Q: What is the target, and where does the binder sit?

A: It is the IIA subunit of a lactose/cellobiose-specific phosphotransferase system from Erysipelotrichaceae. The binder, a nanobody, sits against a mostly helical surface. All structures and outcomes here are computed, with no affinity measurements behind them.

Q: The target sequence is: MDNKIVETSFDIIFNAGEARTECERGLKALEELDYETAENHLKTANEFIVKAHTKHTEILQSYIGEMEGQPFYMIFSHAQDTLMTINSEILIAKHLIKISKALYDKIK

The starting nanobody, our first template, is: DVQLQASGGGSVQAGGSLRLSCVASQNLAIIDIAGWYRQVPGSQRERVALIYGDLKSYAGSVEGRFTISRDNAKNSIYLQMNNLKPEDSAVYYCRADDDGAYWGQGTQVTVSS

A model of the two together, with the target as the first chain:
Amino acid sequence: MDNKIVETSFDIIFNAGEARTECERGLKALEELDYETAENHLKTANEFIVKAHTKHTEILQSYIGEMEGQPFYMIFSHAQDTLMTINSEILIAKHLIKISKALYDKIK
Amino acid sequence: DVQLQASGGGSVQAGGSLRLSCVASQNLAIIDIAGWYRQVPGSQRERVALIYGDLKSYAGSVEGRFTISRDNAKNSIYLQMNNLKPEDSAVYYCRADDDGAYWGQGTQVTVSS
Repeated sequence: MDNKIVETSFDIIFNAGEARTECERGLKALEELDYETAENHLKTANEFIVKAHTKHTEILQSYIGEMEGQPFYMIFSHAQDTLMTINSEILIAKHLIKISKALYDKIK
Repeated sequence: DVQLQASGGGSVQAGGSLRLSCVASQNLAIIDIAGWYRQVPGSQRERVALIYGDLKSYAGSVEGRFTISRDNAKNSIYLQMNNLKPEDSAVYYCRADDDGAYWGQGTQVTVSS
């Protein structure tokens, strides 16, 4: 019935999930002070989170009127929460890499 | 960490049926969203069917022919594939999301005319 909102919500979650996996891989590389690998994983994570944001914007611009007066869309609420949480994790991870590099350069 | 094991693939003639199974290493109560994707060599993986609670979503090419289901007691997700067509030939992957995305190893489905 409302397949577009549901399908696009699944797309948000799919891309955000891929982003979180790449972010975790980047953080694991950082634990080994492998900055190049960490940065490459964060770049990939960012590509996925951008795709997720694009899908979220699509719902807000194209389907918001279809949601007015409709029952609560649990899947969309979950997708939005997932996107925002993972976006915050990626921002923090990028800063952790920079902090680690600065400390390493200072003490090596 | 969730490990997924997909099975049930095989060879079948067009019009036939197969049932894919995906067993998770942990209680599916912690698995948020689960589903099936498929991939033909040289192409990107494409969505086939997804499940979130009782909500189900299907690709247009399989709607009416495929049914996704979940059995939490068996930590399993299923894909019942009926009226199979040669175009359905692919490697089928199950996926679950928890603290990240987890993929099964894949199971080959081959449909001959």

Numbering runs sequentially along each chain, without an antibody scheme. Which residues form the site?

A: One helical stretch of the target displays Phe10, Ile13 and Phe14, followed by Gly17, Glu18, Arg20 and Thr21. Another contributes Met74, Ile75, His78 and Thr82.

Q: How does the nanobody fare with Asp32Lys, in CDR1?

A: The change is predicted to be tolerated, and the template stays. Asp32 hydrogen-bonds to the target's His78, while Lys32 only rests against it. Elsewhere, binder Arg47 gains a salt bridge to target Asp11. The lost hydrogen bond seems dispensable, or is offset.

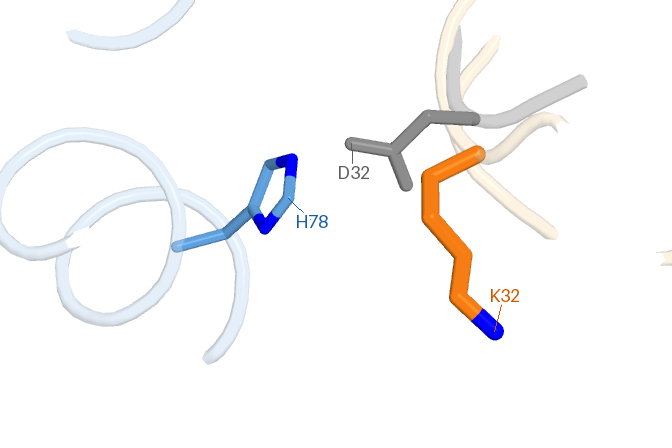
Asp32Lys beside target His78, with the old side chain gray, the new one orange and target residues blue. Dashes in these pictures mark polar contacts in a single prediction; only those that persist from model to model count as bonds in the text.

Q: What about Leu55Val with Ser57Trp, in CDR2?

A: This mutant comes out level in the prediction and is not kept. The shorter Val55 holds the target's Val6 but lets go of Ile75. Trp57 retains serine's contact with target Phe10, adds Glu7 and hydrogen-bonds to Asn3. These gains and losses may cancel.

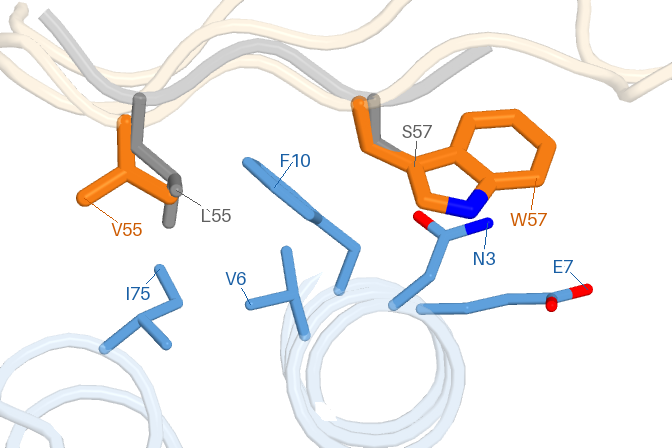
Leu55Val and Ser57Trp with target Asn3, Val6, Glu7, Phe10 and Ile75.

Q: And Tyr52Ile, also in CDR2?

A: That is predicted to be damaging. Tyr52 spans the target's Phe10, Met74, Ile75 and His78, whereas the mutant cannot be placed reliably. A short, branched side chain probably cannot cover what the flat ring does.

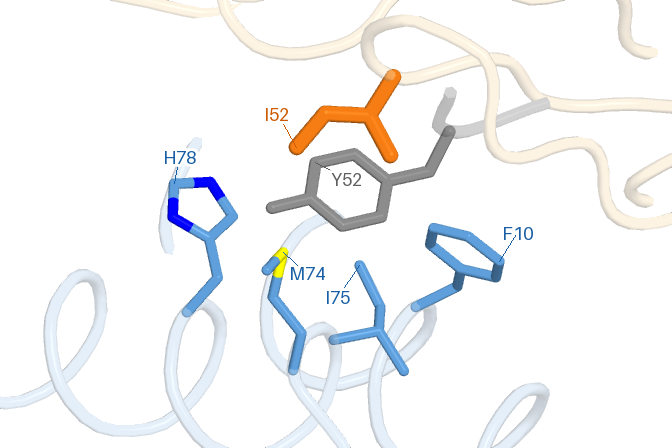
Tyr52Ile with target Phe10, Met74, Ile75 and His78.

Q: What does Tyr58Asp do, further along CDR2?

A: It is expected to give a weaker binder. Tyr58 only grazes the target's Glu7, and the mutant's position is uncertain, so contacts explain little. A new negative charge near the target's acidic Asp2 and Glu7 may be unwelcome.

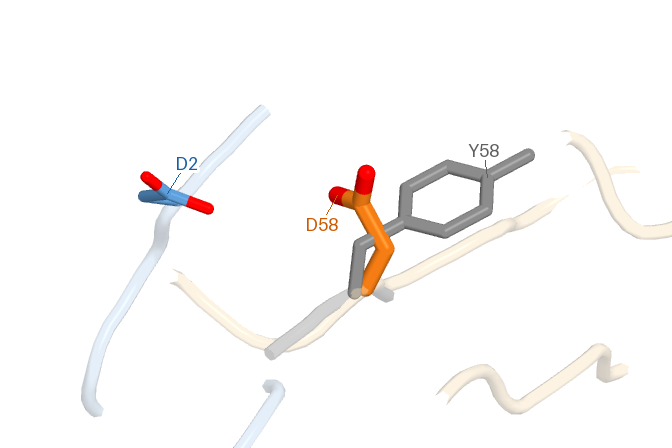
Tyr58Asp near target Asp2.

Q: Suppose Ile33Leu in CDR1 joins Arg95Lys in CDR3?

A: The pair comes out behind in the prediction. Ile33 lies against the target's Phe10 and Ile13. Arg95 rests on target Phe14, hydrogen-bonds to its backbone and forms a salt bridge with Glu18. No dependable arrangement emerges for the mutant. Lysine keeps the charge without arginine's flat, hydrogen-bonding tip, but either change could be responsible.

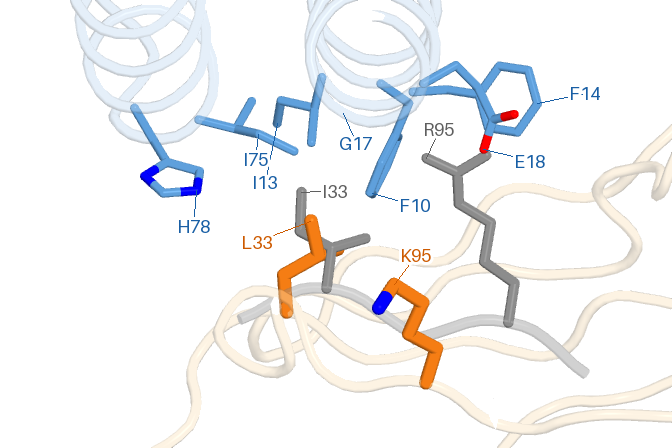
Ile33Leu and Arg95Lys with target Phe10, Ile13, Phe14 and Glu18.

Q: How about Asp32Phe together with Tyr52Ile?

A: This mutant is inferior by the score. Both original residues touch the target's His78, and without them the binding geometry is unresolved. Tyr52Ile is already damaging alone, so we learn only that Phe32 does not rescue it.

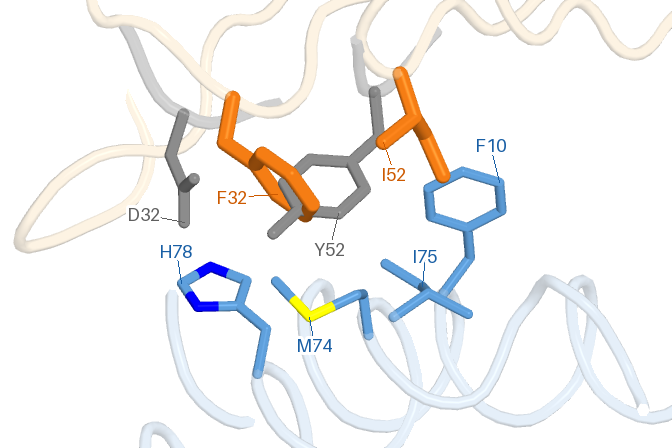
Asp32Phe and Tyr52Ile with target Phe10, Met74, Ile75 and His78.

Q: What happens with Asp97Phe and Asp99Glu, in CDR3?

A: Together they are predicted to be highly advantageous, and both enter the template. Asp97 hardly reaches the target's Ile13 and Gly17; Phe97 settles against them, along with Phe14 and Thr82. Position 99 goes from skimming target Arg20 to a hydrogen bond involving backbone. Binder Ala101 also gains a backbone-to-backbone hydrogen bond with target Gly17, though Arg95 loses its bond to the Phe14 backbone.

Glycine leaves room on a helix surface, and a ring plausibly fills that largely nonpolar hollow better than a carboxylate. Still, neither change is isolated here.

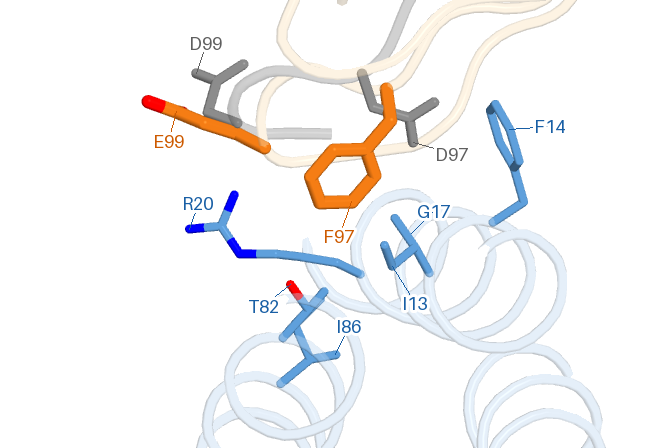
Asp97Phe and Asp99Glu with target Ile13, Phe14, Gly17, Arg20 and Thr82.

Q: On that template, what of Arg95Leu?

A: A much weaker binder is expected. Arg95 both leans on the target's Phe14 and pairs with Glu18, and the mutant finds no trustworthy placement. Leucine offers a nonpolar surface but no partner for the glutamate, suggesting that arginine's reach and charged tip matter.

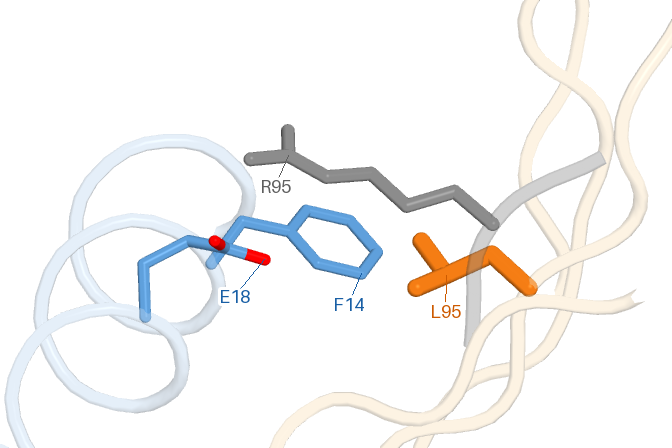
Arg95Leu with target Phe14 and Glu18.

Q: And Tyr52Trp combined with Phe97Asp?

A: The combination is predicted to be harmful. Trp52 touches the same target residues as tyrosine, while the restored Asp97 gives up the snug fit against the target's Ile13, Phe14, Gly17 and Thr82. Binder Glu99 also loses its bond to target Arg20. This points toward position 97, although tryptophan may share the cost.

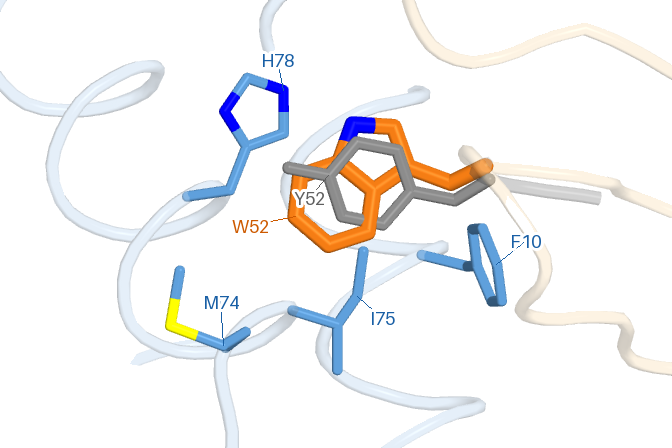
Tyr52Trp with target Phe10, Met74, Ile75 and His78.

Q: What follows from Ile51Gly in CDR2 plus Arg95Gly?

A: The mutant comes out far behind in the prediction, and where it would sit is unclear. Ile51 only brushes the target's Phe10, but removing Arg95 again takes away the side chain that meets target Phe14 and Glu18. That may suffice, though glycine at 51 could also loosen the nanobody's fold.

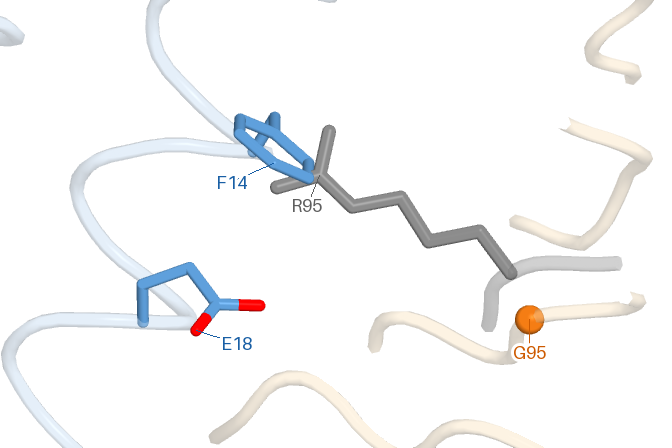
Arg95Gly with target Phe14 and Glu18.

Q: How does Ile33Pro do, in CDR1?

A: It is superior by the score and joins the template. Pro33 touches the target's Phe10, Ile13 and Phe14, just as Ile33 does by this stage, and binder Phe97 actually loses contact with Phe14. The contacts do not explain the gain; proline may stiffen the loop in a suitable shape.

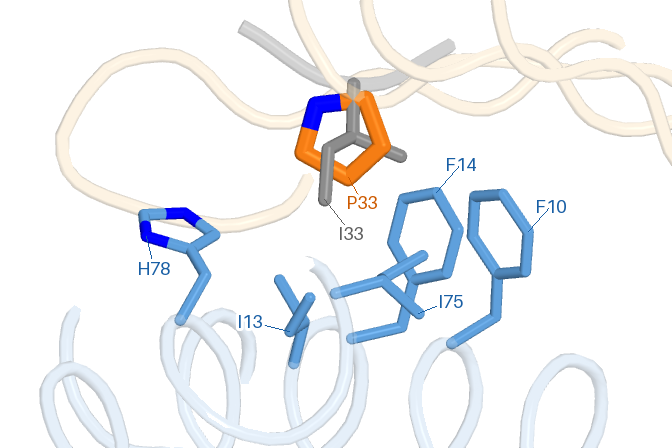
Ile33Pro with target Phe10, Ile13, Phe14, Ile75 and His78.

Q: What about Gly100Leu and Ala101Gly, in CDR3?

A: These are predicted to be severely damaging together. Leu100 reaches the target's Arg20 and Glu24, where glycine has little contact. Gly101 keeps a backbone hydrogen bond to target Thr21, but loses alanine's close fit against Phe14, Gly17 and Glu18 and the backbone bond with Gly17. Binder Phe97 also leaves Gly17. The loop seems to sit less snugly, through either change or both.

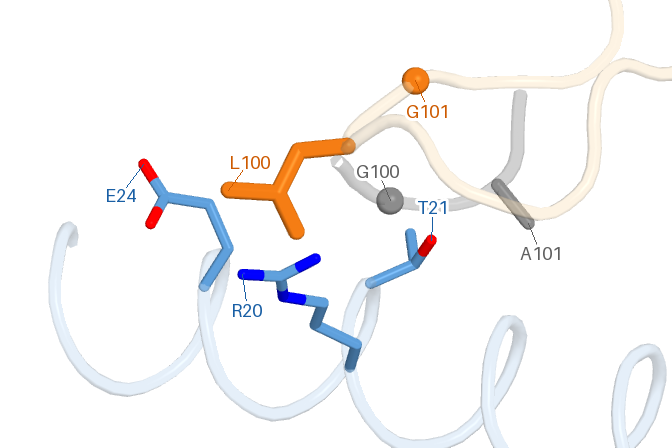
Gly100Leu and Ala101Gly with target Arg20, Thr21 and Glu24, the old binder overlaid on the new pose.

Q: And Leu50Trp, in CDR2?

A: That is expected to be a far weaker binder. Leu50 rests on the target's Phe10, and Trp50 extends to Glu7, Asp11 and Phe14 as well. More contact is no guarantee of a better fit: the bulky ring may crowd the interface or shield those acidic residues from water.

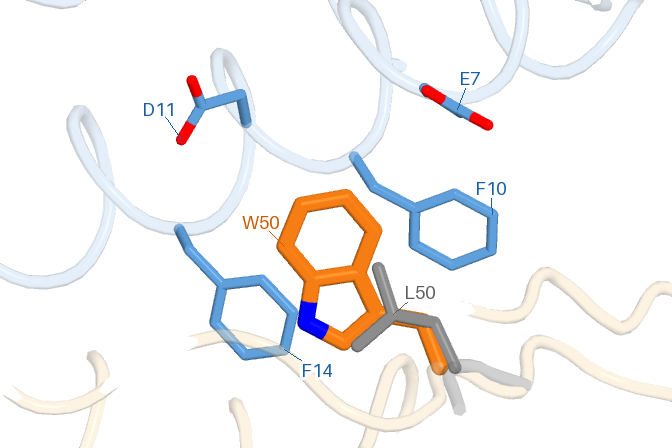
Leu50Trp with target Glu7, Phe10, Asp11 and Phe14.

Q: How does Tyr52Asp fare alongside Ala96Met in CDR3?

A: They come out behind in the prediction. Asp52 still meets the target's Phe10 and Ile75 but misses His78, and it puts a charge against nonpolar groups. Met96, like alanine, scarcely contacts target Phe14. The lost ring is the likelier cause, though it is not isolated.

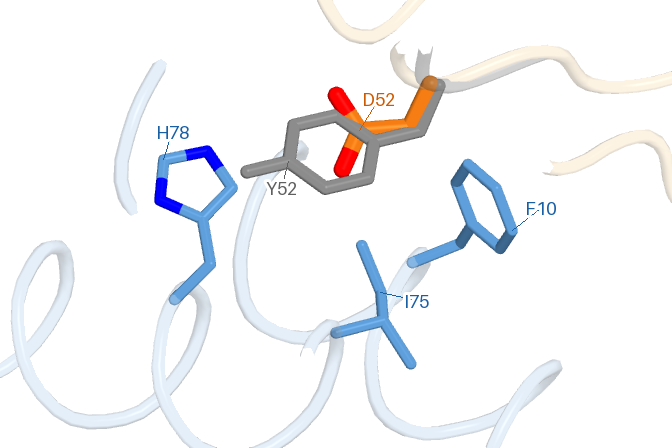
Tyr52Asp with target Phe10, Ile75 and His78.

Q: What do Ile51Val and Ser57Asp do, in CDR2?

A: The pair is predicted to be helpful, and both are carried forward. Position 51 remains marginal to the target's Phe10. Ser57 by now only skims target Val6, Glu7 and Phe10, whereas Asp57 sits against Val6 and Phe10. Binder Leu50 gains target Phe14, while Leu55 loses Val6. Aspartate is no obvious match for nonpolar neighbors, so a small shift in seating may be responsible, and neither change earns the credit alone.

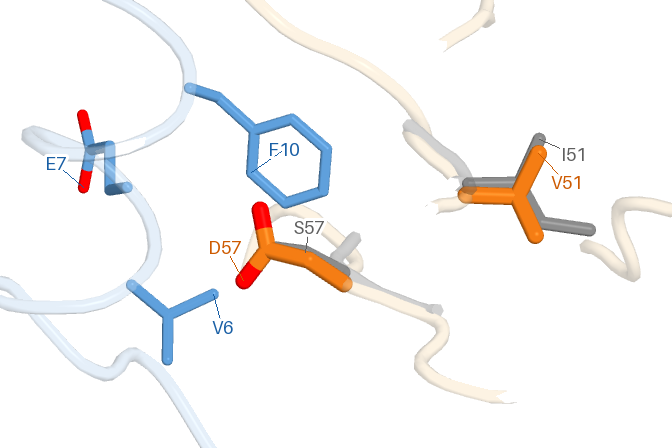
Ile51Val and Ser57Asp with target Val6, Glu7 and Phe10.

Q: And Tyr52Leu?

A: It is markedly inferior by the score. Leu52 keeps the target's Phe10 and Ile75 but loses His78, and binder Glu63 loses a hydrogen bond to the backbone of target Met1. As with isoleucine, being hydrophobic seems insufficient without the ring's reach.

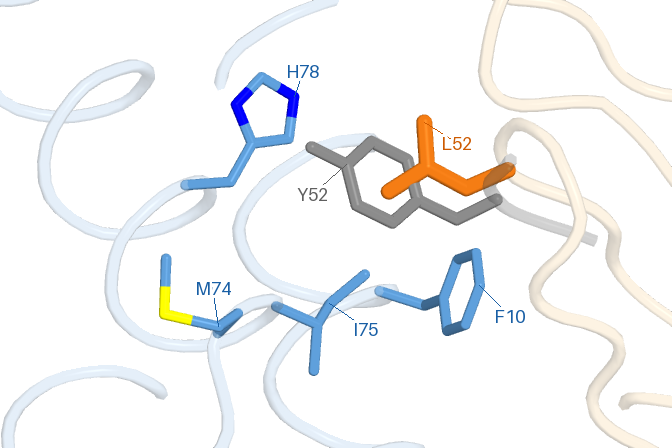
Tyr52Leu with target Phe10, Met74, Ile75 and His78.

Q: Which design is best overall?

A: The template carrying Ile33Pro, Ile51Val, Ser57Asp, Asp97Phe and Asp99Glu. It comes out far ahead of the start in the prediction, with a confidently modelled interface.

Its sequence is: DVQLQASGGGSVQAGGSLRLSCVASQNLAIIDPAGWYRQVPGSQRERVALVYGDLKDYAGSVEGRFTISRDNAKNSIYLQMNNLKPEDSAVYYCRAFDEGAYWGQGTQVTVSS

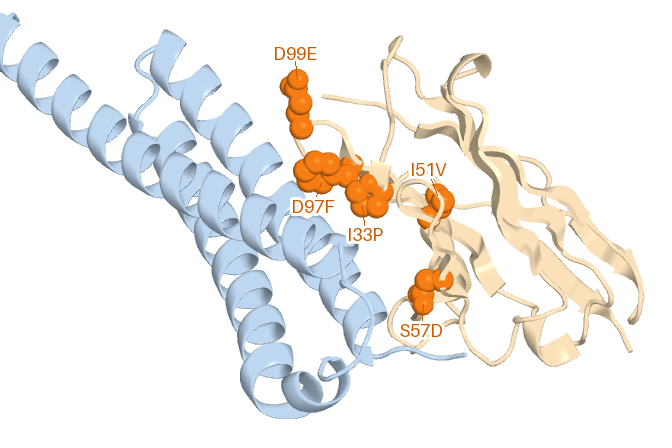
The final complex, with the target pale blue, the binder pale orange and side chains that differ from the start as orange spheres.

Q: So what does this target want from a binder?

A: The predictions favor well-fitted nonpolar cover for the target's Phe10, Ile13 and Phe14, from compact Pro33 and moderately sized Leu50. They favor an aromatic ring at binder position 52 that reaches target His78, and Arg95 lying across target Phe14 to pair with Glu18. In CDR3, they favor Phe97 beside target Gly17, in company with Glu99, and the small Gly100 and Ala101, which let the backbone approach the helix.

Binder positions 32, 55 and 57 appear more forgiving, with Asp57 favored alongside Val51. The predictions argue against replacing Arg95, aliphatic residues at 52, tryptophan at 50, aspartate at 58, and changing Gly100 and Ala101 together to leucine and glycine.